Designing a minibinder for the VASt domain of yeast LAM5

The target is the VASt domain of LAM5, a membrane-anchored lipid-binding protein from Saccharomyces cerevisiae. The binding site consists mainly of several loops and a neighboring helix.

Target sequence: NEFVLKELPFDCAPGILFEIMFNSEQNEFLLDFLRGQEGSQITTIPNFTSIDGSSMTLKREYSYEKALHFPAGPKSTTCYVAEVIKRKDPDTYYEVISSIRTPNVPSGGSFSTKTRYLIRWNDEITCLLRVSFWVEWTGSSWIKGMVENGCKNGQLEAAQLMERILSKFIKNNV

Starting binder sequence: MTKKFIEENAEELAEVLLSAAGLVGVSVDDAIDAIYENADEIPEEDLQILLDNSPSLREKYDEAQ

Predicted starting complex, target first:
């Protein structure tokens, strides 16, 4: 059920791309990416921290309002994001999983949308970013197929935007 | 009674469903079909989300009670 959205090479080391995407103190890329998806009211994006001292997993959480462009219904919905660094190793690879919950949509209490970011060396001077996603179900849904199709379409659009914004940041800052 | 309401208002419910769930690239006809196929099994929580996002449907629902 995991679907690869994009595989993108960049002219930088993996650690530089990781910092562009995930550094909380210099988070210009993330803010541009969220605003480019018509996100607003973005809460403060915190540093990654350990969950409870008994886990080596580093996590951060934030939320934003995402605009909706349908003839009827609400103008926005709240997106709750949790991101987890699964691996941070410049000698092998970096892995981050981003989880988005939208509890105020129909069936929203029964699913989350997960995105996996894998960053590794492509060659001696470039890195490779793989972006993939899946919908994770924790309950049943009468609209499961429509949710999965809608999420896939949205994630494909987001991945195209991400490529454009990252390319700009790499050109301008590396 | 709820099933009858849902079937009588399926097109409007489908439009609100697509909007409320943010379902990019999903056709209204597919949403209408899902509503008819599940009219007697739509969870109350989901129905209330749809009604909360449409004053027109809320009014019609209240009148049908």
């Amino acid at each position: 059920n995991e679907f690869v959205l994009k595989e993108l090479p960049f002219d930088c080391a993996p650690g530089i791309l990781f910092e562009i995407m995930f550094n909380s103190e210099q988070n210009e890329f993330l803010l541009d990416f969220l605003r480019g998806q018509e996100g607003s009211q973005i809460t403060t994006i915190p540093n990654f921290t350990s969950i409870d001292g008994s886990s080596m997993t580093l996590k951060r959480e934030y939320s934003y309002e995402k605009a909706l462009h349908f003839p009827a219904g609400p103008k926005s919905t709240t997106c709750y994001v949790a991101e987890v660094i699964k691996r941070k190793d410049p000698d092998t690879y970096y892995e981050v999983i981003s989880s988005i919950r939208t509890p105020n949509v129909p069936s929203g209490g029964s699913f989350s949308t997960k995105t996996r970011y894998l960053i590794r060396w492509n060659d001696e001077i470039t890195c490779l970013l793989r972006v993939s996603f899946w919908v994770e179900w924790t309950g049943s849904s009468w609209i499961k197929g429509m949710v999965e199709n809608g999420c896939k379409n949205g994630q494909l659009e987001a991945a195209q935007l991400m490529e454009r914004i990252l390319s700009k940041f790499i050109k301008n800052n590396v | 009674m709820t099933k009858k309401f849902i079937e009588e208002n399926a097109e409007e419910l489908a439009e609100v469903l697509l909007s409320a769930a943010g379902l990019v690239g999903v056709s209204v006809d597919d949403a209408i079909d899902a509503i008819y196929e599940n009219a007697d099994e739509i969870p109350e929580e989901d129905l209330q989300i749809l009604l909360d996002n449409s004053p027109s449907l809320r009014e019609k629902y209240d009148e049908a009670q």

All structures and effects on binding described here are computed, and none has been tested by experiment. The binder has 65 residues, and every residue mentioned with a higher number belongs to the target.

At the start, the binder's first helix lies against target Phe70, Pro74 and Pro106, and the following loop meets Met146, Val147 and Asn153. Its second helix rests on Trp142 and Met146, while its third reaches the loop around Pro106. Each trial mutates the parent, meaning the best design so far, and mutations carry forward only when a variant becomes the new parent.

1. Binder Leu18, in the first helix, touches target Phe70, and Ala34, in the second, touches Met146. What does L18V+A34L do? Result: Computed binding goes up slightly, and this variant becomes the parent. Val18 has no lasting contact, Leu34 stays on Met146, and binder Leu17 now reaches Met146 too, although Ser19 loses a hydrogen bond to the Ala72 backbone. Fuller nonpolar coverage of Met146 may outweigh the losses, but neither mutation is tested alone.

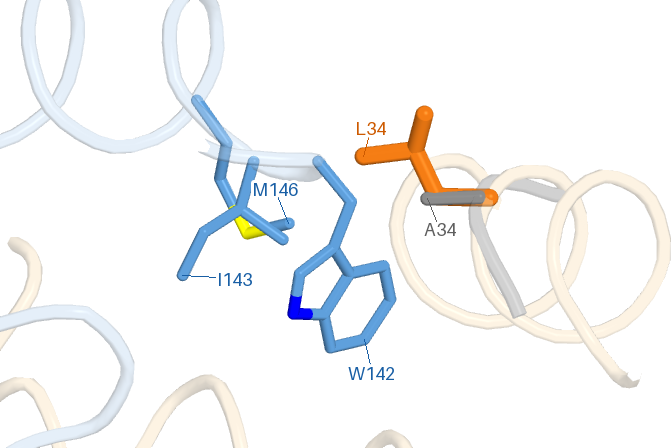
A34L is shown with the old side chain gray, the new one orange, and target Trp142, Ile143 and Met146 blue. The close-ups each come from a single predicted structure, whose polar contacts are dashed; the text follows the consensus of the predictions, so the two can differ.

2. Binder Ser19, in the first helix, lies against target Phe70, and Leu50, in the third, against Pro106. How does S19G+L50I fare? Result: It is a predicted gain and becomes the parent. Both new residues only graze the target, but binder Val18, Ala20 and Ala21 settle onto Phe70, Pro74 and Pro106, respectively. Removing the serine side chain may let the first helix sit closer.

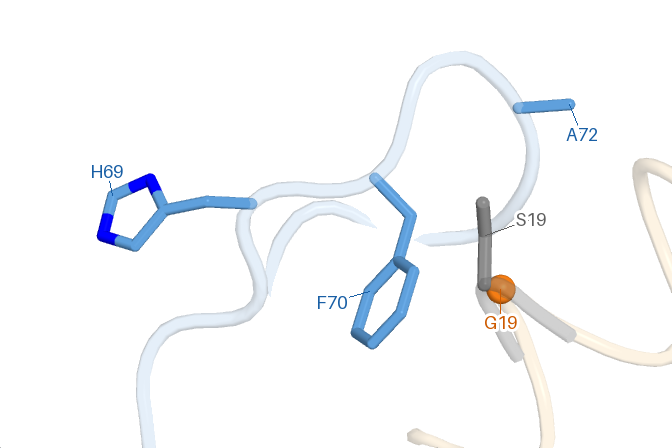
S19G is shown beside target His69, Phe70 and Ala72.

3. Binder Val18 touches target Phe70, while loop residue Val24 touches Asn153 and Gly154 and hydrogen-bonds to Asn153 through its backbone. What follows from V18L+V24K? Result: Computed binding is about unchanged, so the parent stays. Leu18 moves to Met146, and Lys24 keeps the backbone bond, touches Phe70 and forms a salt bridge with Glu157. Losses elsewhere, including Ala20 against Pro74, may offset the new charge pair.

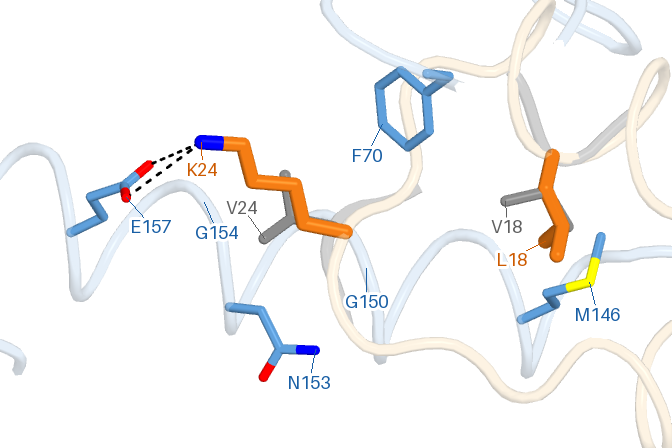
V18L+V24K is shown with target Phe70, Met146, Asn153 and Glu157.

4. In the binder's first loop, Gly22 skims target Leu68 and Phe70, Val24 meets Asn153 and Gly154, and Ser27 has no regular partner. What is the effect of G22M+V24K+S27P? Result: A slight predicted gain makes this the parent. Met22 reaches Leu68, Thr77 and Thr102, Lys24 pairs with Glu157 while keeping its backbone bond, and Pro27 stays clear of the target. Binder Leu23 also gains Val147. The added packing and complementary charge plausibly help, though their shares cannot be separated.

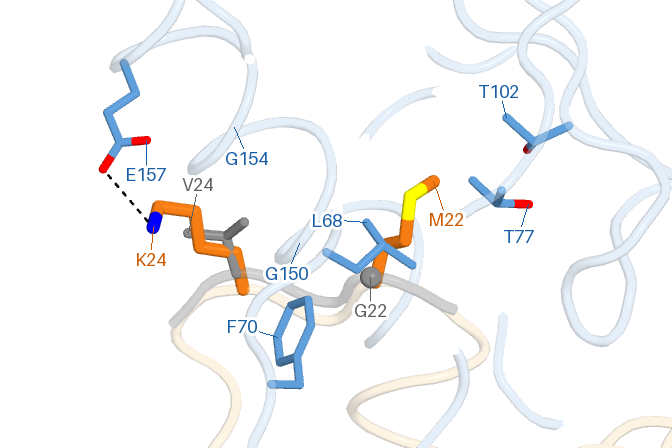
G22M+V24K is shown with target Leu68, Thr77, Thr102 and Glu157.

5. Binder Lys24 engages target Asn153 and Glu157. In the third helix, Asp46 touches Pro106 and hydrogen-bonds to Ser107 and Trp142, while Ile49 covers Asn104, Val105 and Pro106. What happens with K24Q+D46M+I49V? Result: Computed binding goes down sharply, and no reliable bound arrangement emerges. Methionine cannot reproduce aspartate's hydrogen bonds, glutamine lacks the charge for a salt bridge, and valine offers less surface, so any of the three could contribute.

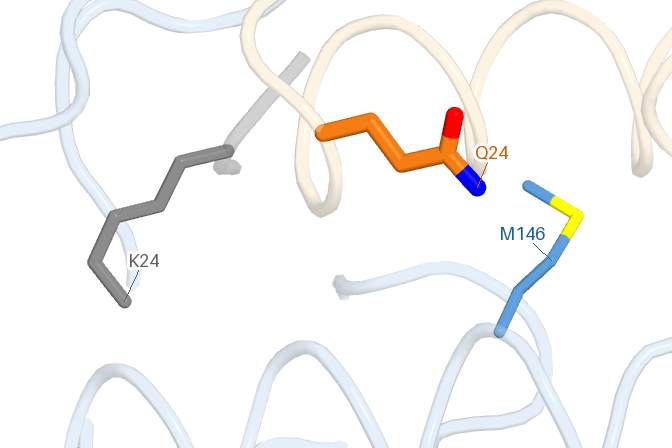
K24Q is shown near target Met146, with the parent overlaid on the variant's pose.

6. In the binder's first helix, Glu12 makes no persistent contact and Val18 touches target Phe70. How does E12R+V18L compare? Result: It is a poorer predicted binder. Arg12 finds no partner, Leu18 only brushes Phe70, Met22 loses Thr77 and Thr102, and Leu23 loses Val147. Looser packing of the binder loop may be the cost, but the contacts do not show which mutation causes it.

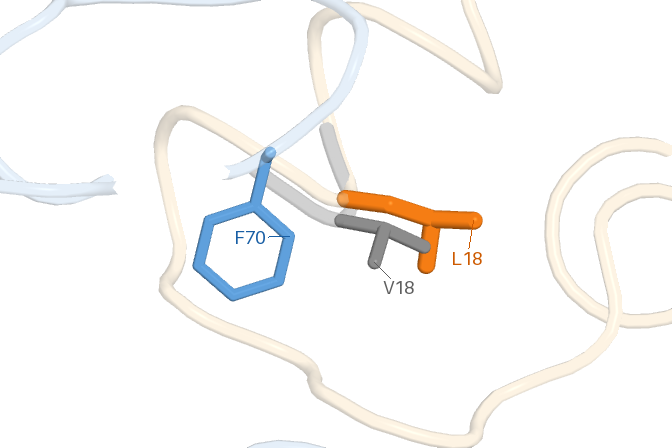
V18L is shown next to target Phe70.

7. Binder Val18 rests on target Phe70, and Ala21, at the end of the same helix, on Pro106. What does V18L+A21M bring? Result: The pair is disfavored by the calculation. Met21 spreads over Pro106, Ile143, Met146 and Val147, while Leu18 makes only glancing contacts. Binder Leu17 loses Ile143 and Leu23 loses Val147, which suggests that the long methionine displaces neighbors from surface they already cover.

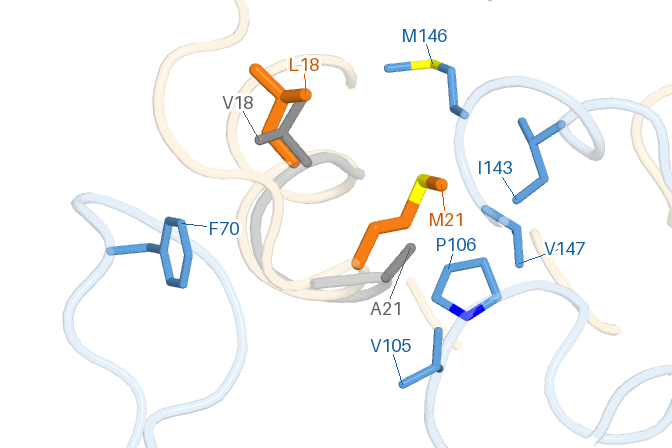
V18L+A21M is shown with target Phe70, Pro106, Ile143, Met146 and Val147.

8. Binder Ala21 touches target Pro106, and Lys24 holds Asn153 and Glu157. Which way does A21V+K24H move binding? Result: It gives a predicted loss. Val21 adds Ile143, and His24 keeps the backbone bond and touches Phe70 and Gly154, but the salt bridge disappears and Leu23 again loses Val147. A mostly neutral histidine, crowding at position 21, or both could be responsible.

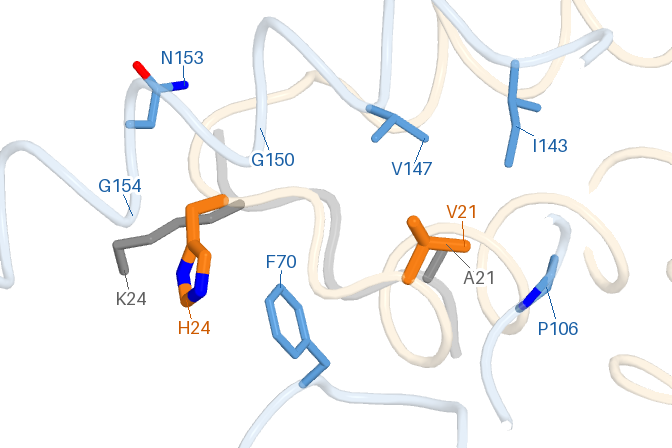
A21V+K24H is shown with target Phe70, Pro106, Ile143 and Asn153.

9. Binder Val18 meets target Phe70, and Met22 lies among Leu68, Thr77 and Thr102. What comes of V18L+M22G? Result: The pair is predicted to be harmless but no improvement, and the parent is kept. Gly22 gives up the methionine's packing, while Leu18 and Leu17 reach Met146, Glu15 reaches Pro71, and Val16 reaches Ala72. These additions along the first helix may compensate.

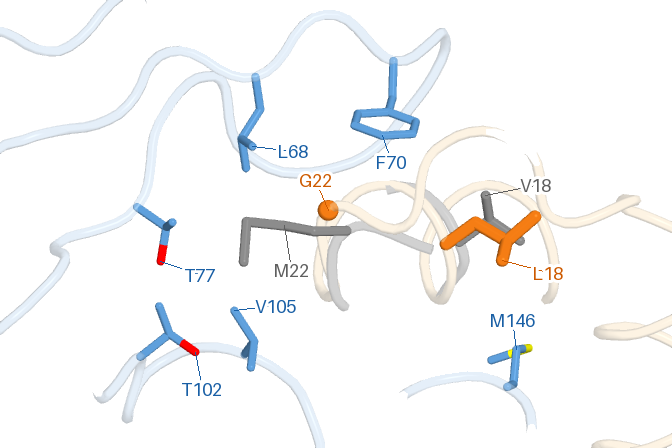
V18L+M22G is shown with target Leu68, Phe70, Thr77, Thr102 and Met146.

10. In the binder's loops, Gly25 grazes target Asn153 and Pro43 rests on Trp142, while helical Ile49 spans Asn104 to Pro106. What does G25S+P43F+I49T do? Result: The predicted loss is large. Ser25 gains a hydrogen bond to Asn153, but Phe43 touches Ser140 instead of Trp142, Thr49 lacks the Asn104 contact, and Ala20 leaves Pro74 and Pro106. One new hydrogen bond apparently cannot repay so much disturbed packing.

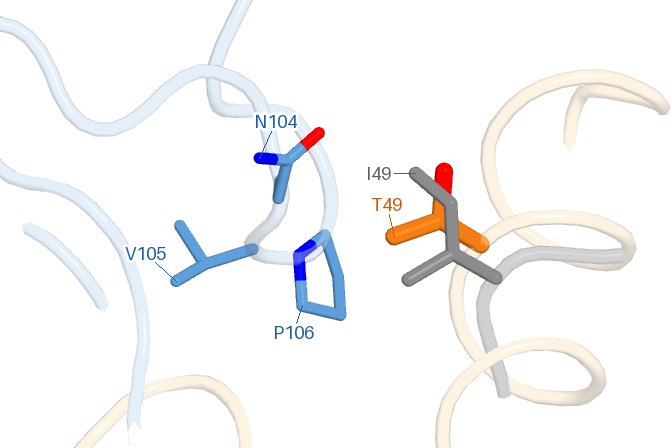
I49T is shown against target Asn104, Val105 and Pro106.

11. Binder Ala20, in the first helix, sits against target Pro74 and Pro106, Asp46 bonds to Ser107 and Trp142, and Ile49 covers Asn104 to Pro106. How does A20I+D46I+I49F fare? Result: It is strongly disfavored by the calculation, which cannot place the binder with confidence. Isoleucine's side chain cannot make the aspartate's hydrogen bonds, and added bulk at positions 20 and 49 may crowd the Pro106 loop.

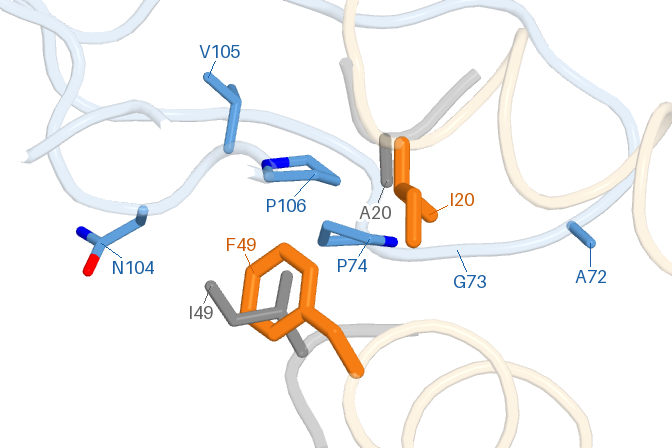
A20I+I49F is shown with target Pro74, Asn104, Val105 and Pro106.

12. Binder Ala20 touches target Pro74 and Pro106, and Ala31, in the second helix, touches Met146. What is the effect of A20V+A31I? Result: Computed binding goes down slightly. Both positions keep their partners and gain none, while binder Asn53 loses Gly73. The branched side chains may fit a little less comfortably, and they generally suit helices less well than alanine does.

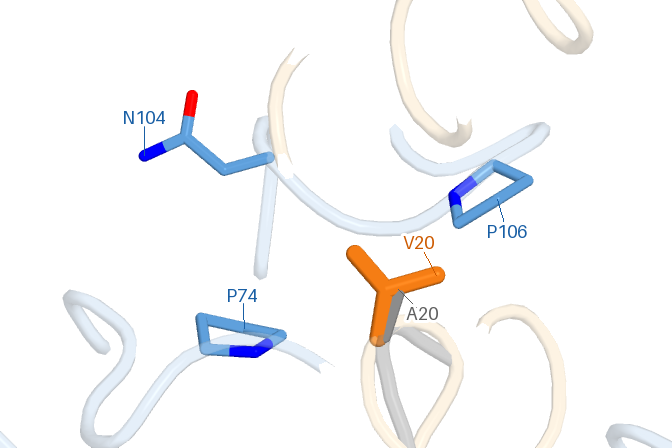
A20V is shown with target Pro74, Asn104 and Pro106.

13. Binder Met22 contacts target Leu68, Thr77 and Thr102, whereas Glu59, in the fourth helix, has no consistent contact. What follows from M22G+E59A? Result: The variant is probably a poorer predicted binder. Gly22 merely skims Leu68 and Phe70, Ala59 remains unengaged, and Leu34 loses Trp142, though some contacts appear elsewhere. Given the even outcome of trial 9, any benefit of Met22 seems modest and dependent on its neighbors.

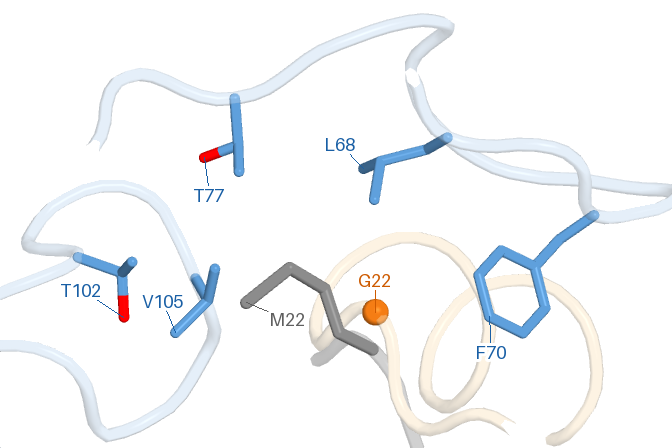
M22G is shown with target Leu68, Phe70, Thr77 and Thr102.

14. Binder Leu17, in the first helix, touches target Pro106, Trp142 and Ile143, and Ile35 and Asn38, in the second, also meet Trp142. What happens with L17A+I35Y+N38L? Result: The combination is predicted to be very harmful, leaving no dependable model of the complex. Alanine may leave a hollow where leucine bridges two target loops, and the other mutations may spoil the fit around the tryptophan ring.

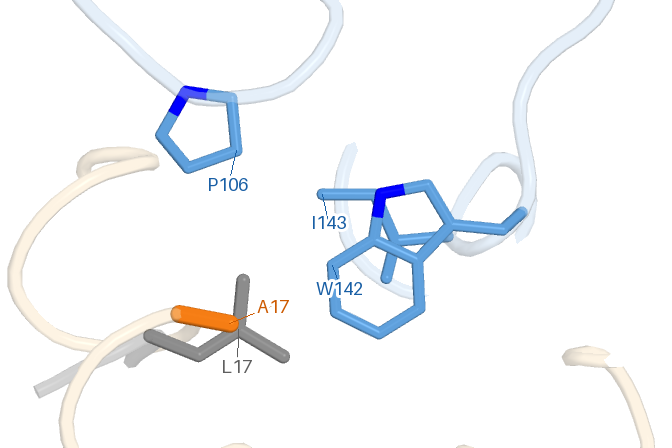
L17A is shown with target Pro106, Trp142 and Ile143.

15. Binder loop residue Leu23 lies on target Met146 and Val147, and Ile35 on Trp142. How does L23Y+I35F compare? Result: Computed binding goes down. Phe35 keeps Trp142, but Tyr23 shifts to Gly150 and Cys151, while Ala21 loses Pro106 and Ala31 loses Met146. The aromatic ring may be too large for the leucine's place, although Phe35 could share the blame.

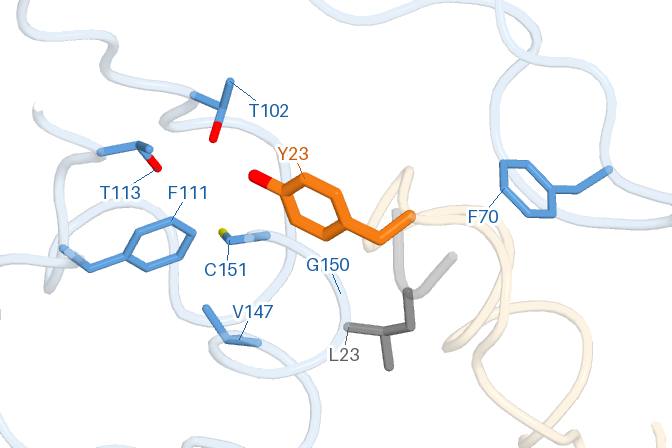
L23Y is shown with target Phe70, Val147, Gly150 and Cys151.

16. Binder Leu23 covers target Met146 and Val147, and Asn38 borders Trp142. What does L23I+N38W bring? Result: This is a predicted loss. Ile23 retains only Met146, Lys24 no longer packs against Asn153, and Trp38 touches just Trp142 despite its size. Side-chain shape at position 23 may matter as well as hydrophobicity, but its effect is not isolated.

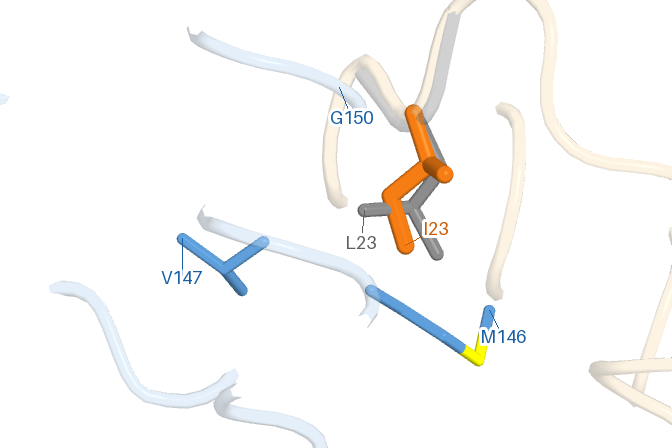
L23I is shown with target Met146, Val147 and Gly150.

17. Binder loop residue Val26 touches target Met146, and Asp46 lies on Pro106 while bonding to Ser107 and Trp142. What comes of V26W+D46F? Result: It is a far poorer predicted binder, with no trustworthy placement on the target. Losing the aspartate's hydrogen bonds is a plausible cause, as in trials 5 and 11, and two bulky rings may also obstruct the fit.

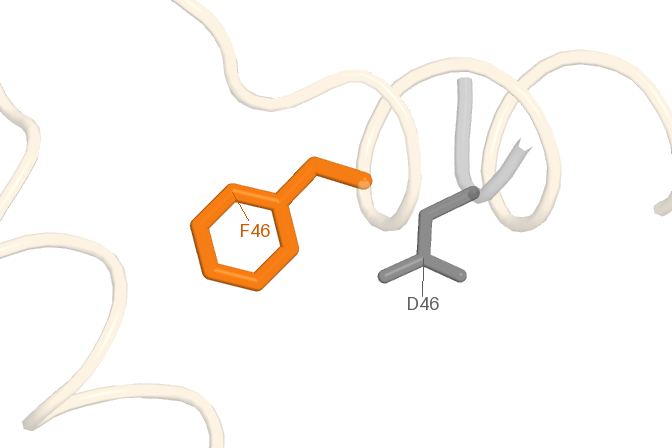
D46F is shown with the parent overlaid on the variant's pose and no target residue drawn.

The best design is the variant from trial 4, which carries L18V+S19G+G22M+V24K+S27P+A34L+L50I. It is a far better predicted binder than the starting design, and its interface is modeled with confidence.

Final binder sequence: MTKKFIEENAEELAEVLVGAAMLKGVPVDDAIDLIYENADEIPEEDLQIILDNSPSLREKYDEAQ

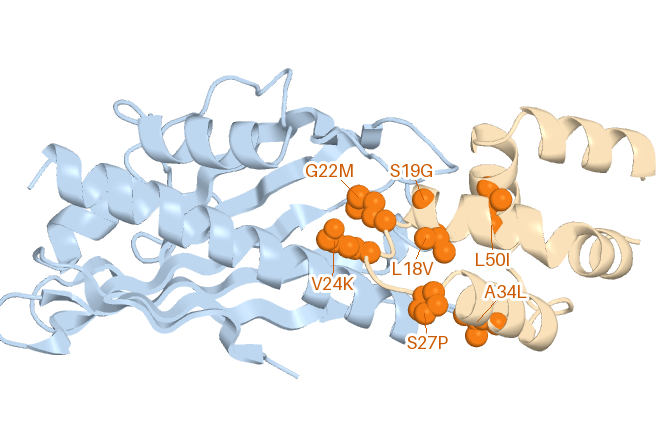
The final complex is shown with the target pale blue, the binder pale orange, and side chains that differ from the start as orange spheres.

The predictions favor a binder that fits closely around target Pro106, Trp142 and Met146 with mostly aliphatic side chains. Binder Leu17 and Leu34 each bridge several target residues, Ile35, Asn38, Ile42 and Pro43 surround Trp142, and Ile49 covers the Pro106 loop. Leu23 spans Met146 and Val147, with Val26 and Ala31 also on Met146. Small residues appear to suit positions 19 to 21, where the first helix approaches the target loops, while Met22 offers a possible extra hold near Leu68.

The favored polar contacts are the hydrogen bonds from binder Asp46 to target Ser107 and Trp142, and the backbone bond from position 24 to Asn153, where a lysine can also pair with Glu157. The calculations disfavor variants that make Asp46 nonpolar, shrink Leu17, enlarge Ala20 or Ala21, or replace Leu23, Pro43 or Ile49. Because every trial combines mutations, these preferences for individual positions remain inferences.